A lone tryptophan is the only aromatic residue in a mostly helical site on our target, a DnaB-like helicase N-terminal domain-containing protein from Corynebacterium. The rest of the site mixes aliphatic and polar side chains with a few charges.

The target sequence is: MADQQRPYAEVETEGHPDLDPDFPPYNPRHDSEALLLSALLWAGQRGDLHTVKEALNVVEAGDFYRPNYAKIFRAIQERAAEDRPTDSATVIATLSAKGAKAGMPTRDTTELMATLLGLQANDLLAAEYARQVLSLSYRRQFRRMVQRLAQIADEAPEDELFAQLVAQGKQQRAAWERFAYRRHPSPGSHASARNSRSRPESGSVKPR

The starting design, a 73-residue minibinder, is: SREARILRDILERFIKRAEAKGSNPGIIELLKVTFRKVLETGGKNLRVIAAVIKSSAKVLGEPEFYNEVKALE

Predicted complex (target, then binder):
């Protein structure tokens, strides 16, 4: 929730890229989120659910900056979780079935899907693109933590400043542990998935 | 190109059949958007067109269009 309240691009675009003629226009070929979705859709066209699921283990919808991309990702995730096809037509059908409550009109969704397919990202790189999205998501989360510290510095009583710093540090450690765990190519080592090696029950295994 | 012309013809016939049958409107819109983008890009997205036709034909149960595209490959 917090990482979607003020997406970093909304903050950055308020006075910058769209209004500054020296900034290039948005180009999805340079957007890791668009490249990830393109790779997922092309893997889906081949019926390669393994490649799709590998990338889906790296990121969640909350890691997306652009809300419409997050919606497409959720549709892919839902179908993959049921071991169903994730090609472009089935994803569109899934999104269409959700109707206007999904928050994305059918025409805008199909325009976006066609754009993503047109990128023709290498489907075998889906997990690599997912790690890029995860990295950007982590940096946005870190910037939001810095903003909260600045607010604490301005507004908290002096005798609460250290306790608030400690609280933010604990939240940041959790965010770092999530990022470090997900970015490595060992996706089967989730918290509760135990092999026979007598690990602790905590979900935190050493990242690779 | 000849392949672009053939794919365009397949798309046009597919859209008309899908509309006549009242097929899923999201898939019909995907076919239409893909057709428009082909016209706008001079056909450089032939792989995209082929993939969309094949994907849609599977979902809508139209093996005729799937096979026509496969025959070009």
């Amino acid at each position: 929730m917090a990482d979607q309240q003020r997406p970093y691009a909304e903050v950055e675009t308020e006075g910058h890229p769209d209004l500054d003629p020296d900034f290039p226009p948005y180009n999805p070929r340079h957007d890791s989120e668009a490249l990830l979705l393109s790779a997922l859709l092309w893997a889906g066209q081949r019926g390669d659910l393994h490649t799709v699921k590998e990338a889906l283990n790296v990121v969640e919808a909350g890691d997306f900056y652009r809300p419409n991309y997050a919606k497409i990702f959720r549709a892919i995730q839902e179908r993959a979780a049921e071991d169903r096809p994730t090609d472009s037509a089935t994803v569109i059908a899934t999104l269409s079935a959700k109707g206007a409550k999904a928050g994305m009109p059918t025409r805008d969704t199909t325009e976006l899907m066609a754009t993503l397919l047109g990128l023709q990202a290498n489907d075998l790189l889906a997990a690599e693109y997912a790690r890029q999205v995860l990295s950007l998501s982590y940096r946005r989360q870190f910037r939001r933590m810095v903003q909260r510290l600045a607010q604490i510095a301005d507004e908290a009583p002096e005798d609460e400043l250290f306790a608030q710093l400690v609280a933010q540090g604990k939240q940041q450690r959790a965010a770092w542990e999530r990022f470090a765990y997900r970015r490595h190519p060992s996706p089967g080592s989730h918290a509760s998935a135990r092999n026979s090696r007598s690990r602790p029950e905590s979900g935190s295994v050493k990242p690779r | 190109s000849r392949e672009a012309r053939i794919l365009r013809d397949i798309l046009e016939r597919f859209i008309k059949r899908a509309e006549a049958k009242g097929s899923n409107p999201g898939i019909i819109e995907l076919l239409k958007v893909t057709f428009r983008k082909v016209l706008e890009t001079g056909g450089k997205n032939l792989r995209v067109i082929a993939a969309v036709i094949k994907s849609s034909a599977k979902v809508l149960g139209e093996p005729e269009f799937y096979n026509e595209v496969k025959a070009l490959e």

The binder's third helix meets that tryptophan, W42, while its second helix lies along target residues T110, E111 and A114. Each design below makes one mutation in the current lead, the best binder so far. All structures and binding outcomes here come from computational predictions of the complex, not from measurements.

We begin with R to M at position 47, in the binder's third helix, where arginine rests against target W42 and hydrogen-bonds to Q120. The mutation is predicted to impair binding. Methionine keeps the tryptophan contact but loses the hydrogen bond, which suggests that arginine's polar tip matters alongside its greasy stem. The starting design remains the current lead.

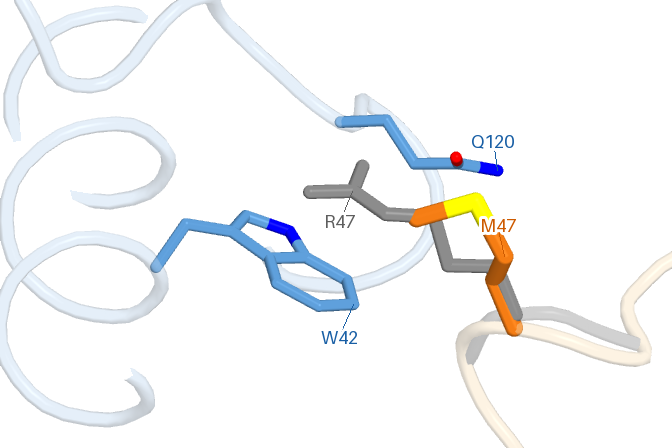
R to M at position 47, with the old side chain in gray, the new one in orange, and target W42 and Q120 in blue. Only one of the repeated predictions is pictured each time, with dashes for its possible hydrogen bonds; the text counts only contacts that most of the models share.

In the second helix, V to Y at position 33 replaces a valine that sits against target T110 and E111. Predicted binding is weaker. Tyrosine touches E111 and A114, binder L30 changes partners, and binder R36 loses its salt bridge to E111. The ring may be too bulky to fit without disturbing its neighbors.

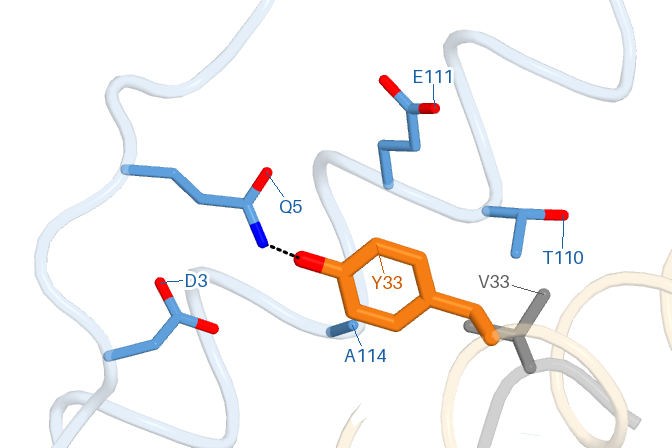
V to Y at position 33, with target T110, E111 and A114.

Next comes L to I at position 30, also in the second helix, where leucine contacts target S88. Predicted binding is far weaker. The binder can no longer be placed reliably on the target, so there are no new contacts to read. One possibility is that isoleucine, which branches closer to the backbone than leucine, has the wrong shape for this spot despite its similar chemistry.

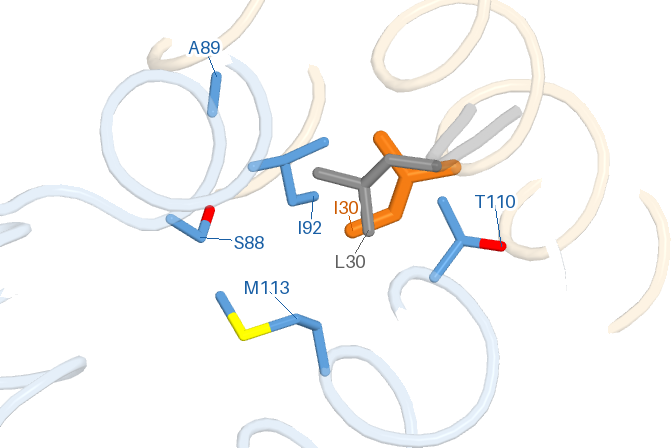
L to I at position 30, with target S88, A89, I92, T110 and M113.

N to L at position 24 alters a binder loop residue that only grazes target A93 and S96. Predicted binding is about the same. Leucine just brushes A93, probably too peripheral to bury much surface. Binder I27 and L30 also lose their contacts with target A89 and S88, at no evident cost. The mutation is not kept.

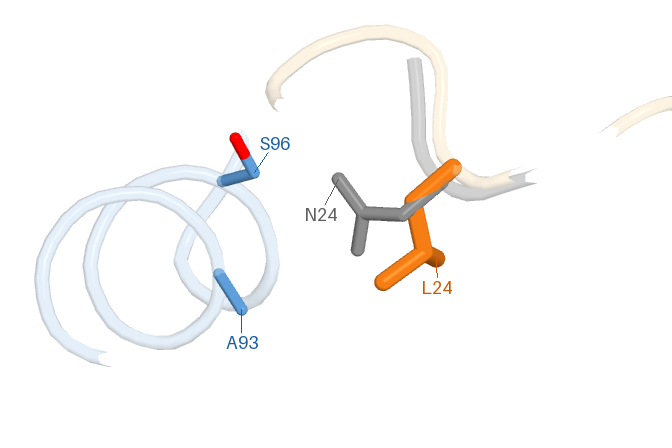
N to L at position 24, near target A93 and S96.

Back in the second helix, K to L at position 37 replaces a lysine lying against target A114. This leaves predicted binding essentially unchanged, and the current lead stands. Leucine finds no consistent partner on the target, so the lysine's contact seems to contribute little.

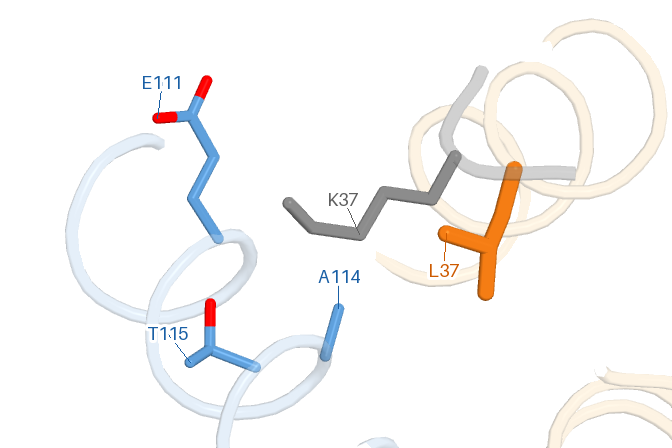
K to L at position 37, with target E111, A114 and T115.

L to R at position 30 puts a long, charged side chain in place of the leucine beside target S88. It is predicted to impair binding severely. No dependable bound arrangement emerges, leaving the cause uncertain. Burying a charge is costly, however, and arginine may find nothing here to make up for the water it sheds.

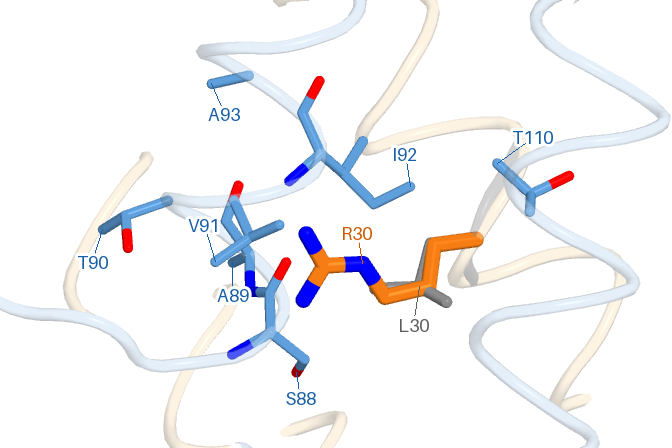
L to R at position 30, overlaid on the earlier design's pose, with target residues including S88, A89, I92 and T110.

In the third helix, V to E at position 59 swaps a valine touching target A89 and T90 for an acid. Predicted binding hardly moves. Glutamate only skims A89, T90 and A93, while binder N45 gains a hydrogen bond to target Q120. Those changes may offset each other, or both may be minor. Valine stays.

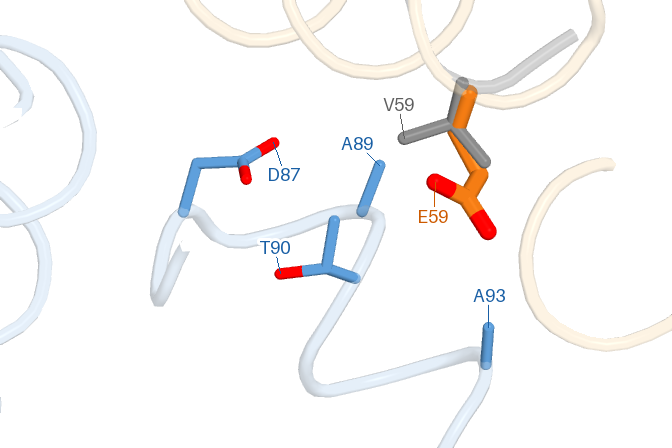
V to E at position 59, with target D87, A89, T90 and A93.

A turn away, S to D at position 56 changes a serine that makes only glancing contact with target A89. The design has weaker predicted binding. Aspartate touches A89 just as lightly, but binder A51 and S55 lose their packing against target Q45 and D87, respectively. The cost looks indirect, with the new charge perhaps unsettling how the third helix sits.

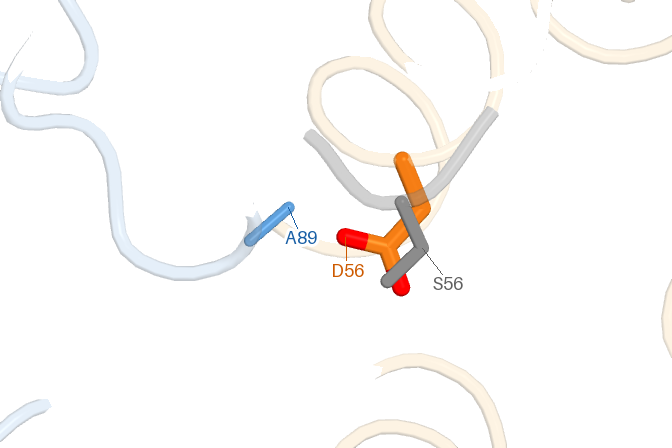
S to D at position 56, beside target A89.

G to A at position 26 adds a methyl group to the second helix, where glycine lies just within reach of target I92, S96, T106 and T110. The mutation is predicted to improve binding, and this design becomes the current lead. The contacts do not explain why: alanine brushes the same residues, and binder I27 even loses touch with target A89. Alanine favors helices more than glycine does, so it may steady this stretch of backbone.

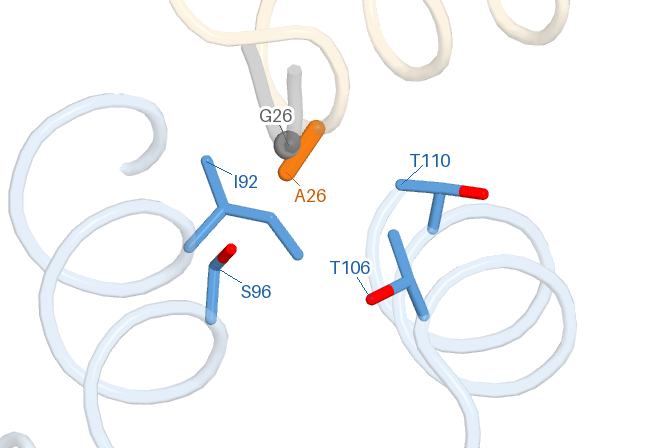
G to A at position 26, with target I92, S96, T106 and T110.

With A26 in place, L to F at position 30 substitutes an aromatic ring for the leucine that contacts target S88. Predicted binding is stronger. Phenylalanine keeps S88 and also reaches A89, I92, T110, M113, A114 and L117, while binder I27 settles against target A89 and I92. The ring appears to fill a largely hydrophobic pocket that leucine only partly occupies. The current lead now carries both A26 and F30.

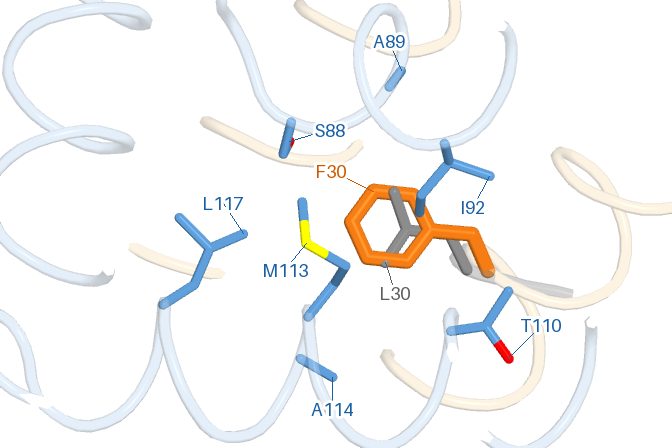
L to F at position 30, with target S88, A89, I92, T110, M113, A114 and L117.

R to E at position 36 reverses the charge of a second-helix arginine that forms a salt bridge with target E111. There is no appreciable change in predicted binding. Glutamate pairs with target R107 instead, but also sits near the like charge of E111. With both charges on offer, the target seems to favor neither residue, and the current lead keeps arginine.

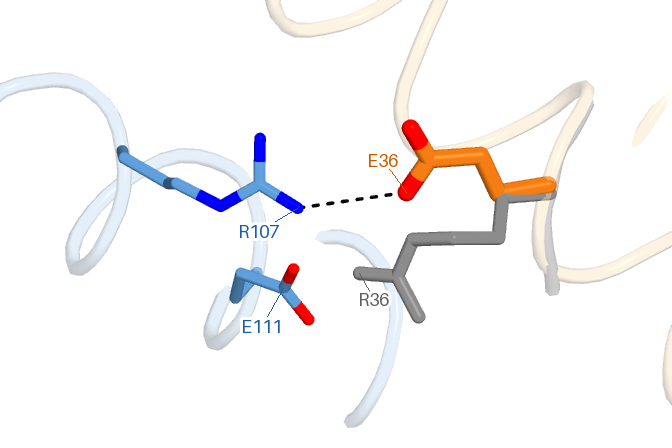
R to E at position 36, with target R107 and E111.

A to L at position 51 enlarges a third-helix alanine that nestles against target W42 and Q45, with a backbone hydrogen bond to Q45. This is predicted to impair binding. Leucine touches both residues and adds L117, but the hydrogen bond disappears and binder F30 loses target M113 and A114. The extra bulk probably props the surfaces apart, so a local gain costs contacts elsewhere.

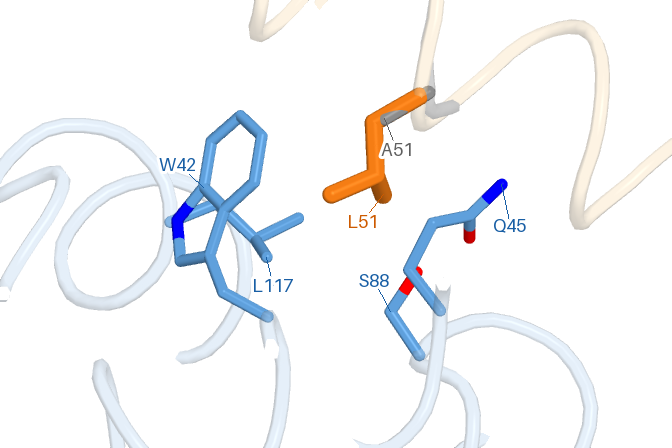
A to L at position 51, with target W42, Q45, S88 and L117.

F to Q at position 30 puts a polar amide where the ring spans the target pocket, from S88 and I92 across to M113 and L117. Predicted binding is much weaker. Glutamine retains only I92 and T110, and binder I27 comes away from target A89 and I92. A slimmer, polar side chain likely leaves the pocket underfilled and suits its lining poorly.

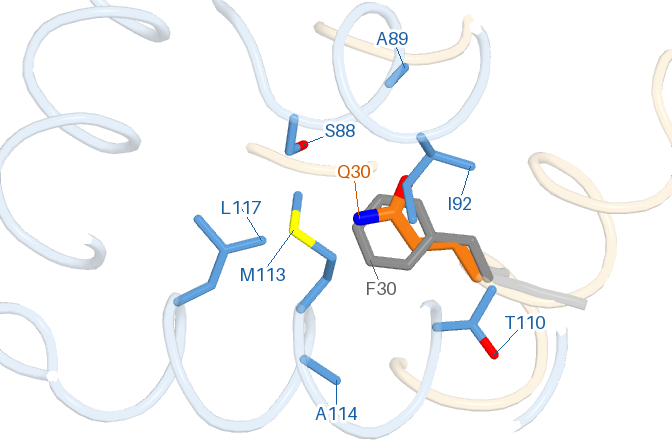
F to Q at position 30, with target residues including I92, T110, M113 and L117.

K to Y at position 37 replaces a lysine that, in the current lead, both touches target A114 and forms a salt bridge with E111. Predicted binding stays about level. Tyrosine, like leucine before it, makes no lasting contact with the target, suggesting that even the salt bridge is dispensable. Lysine is retained.

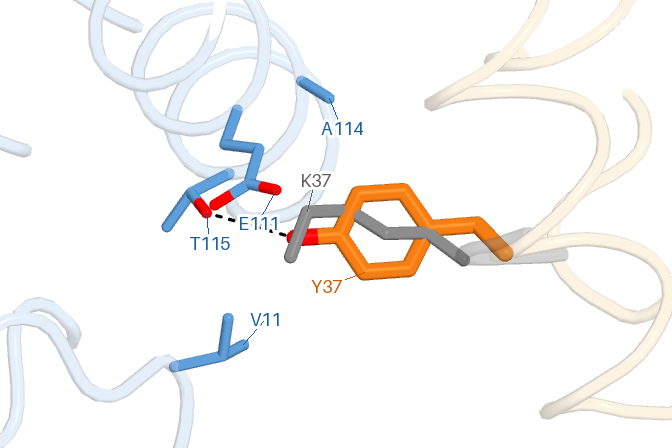
K to Y at position 37, with target V11, E111, A114 and T115.

S to M at position 55 removes a third-helix serine that sits against target D87 and hydrogen-bonds to both D87 and the backbone of A89. Predicted binding weakens. Methionine still touches D87 but makes neither hydrogen bond, the likely reason it cannot stand in for the small hydroxyl.

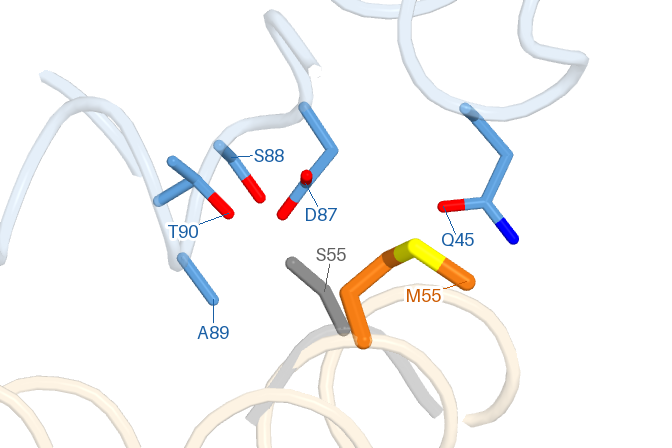
S to M at position 55, with target Q45, D87, S88, A89 and T90.

The best design overall combines G to A at position 26 with L to F at position 30. Its interface is modelled with confidence, and its predicted binding is far stronger than that of the starting design.

Its sequence is: SREARILRDILERFIKRAEAKGSNPAIIEFLKVTFRKVLETGGKNLRVIAAVIKSSAKVLGEPEFYNEVKALE

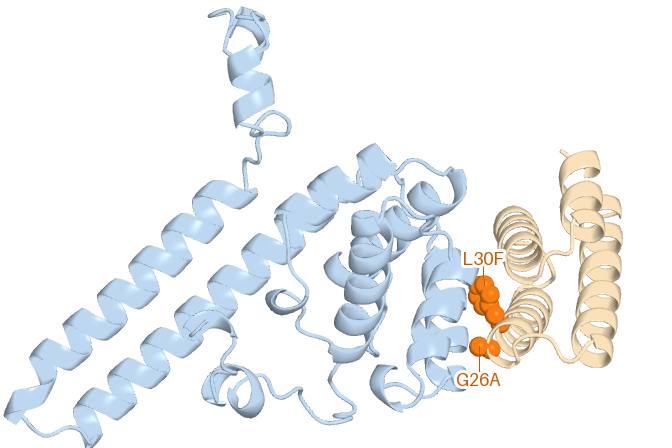
The whole final complex, with the target in pale blue, the binder in pale orange, and the mutated side chains A26 and F30 as orange spheres.

For this target, the predictions favor a binder anchored by a large hydrophobic side chain at position 30, in the pocket that includes target I92, M113 and L117. Phenylalanine does best among the residues tried and leucine comes next, while isoleucine, arginine and glutamine fare very poorly. Nearby, binder position 26 prefers alanine to glycine, possibly for the sake of the helix.

On the binder's third helix, the predictions favor keeping the hydrogen bonds: arginine at 47, which lies against target W42 and reaches Q120, and serine at 55, which engages D87 and the A89 backbone. Methionine replaces neither. They also favor compact residues where the surfaces meet closely, with valine over tyrosine at 33 and alanine over leucine at 51, and they disfavor aspartate at 56. Binder positions 24, 36, 37 and 59 tolerate the mutations tried, so the predicted priorities are to fill the pocket, preserve the third helix's hydrogen bonds and avoid crowding the anchor.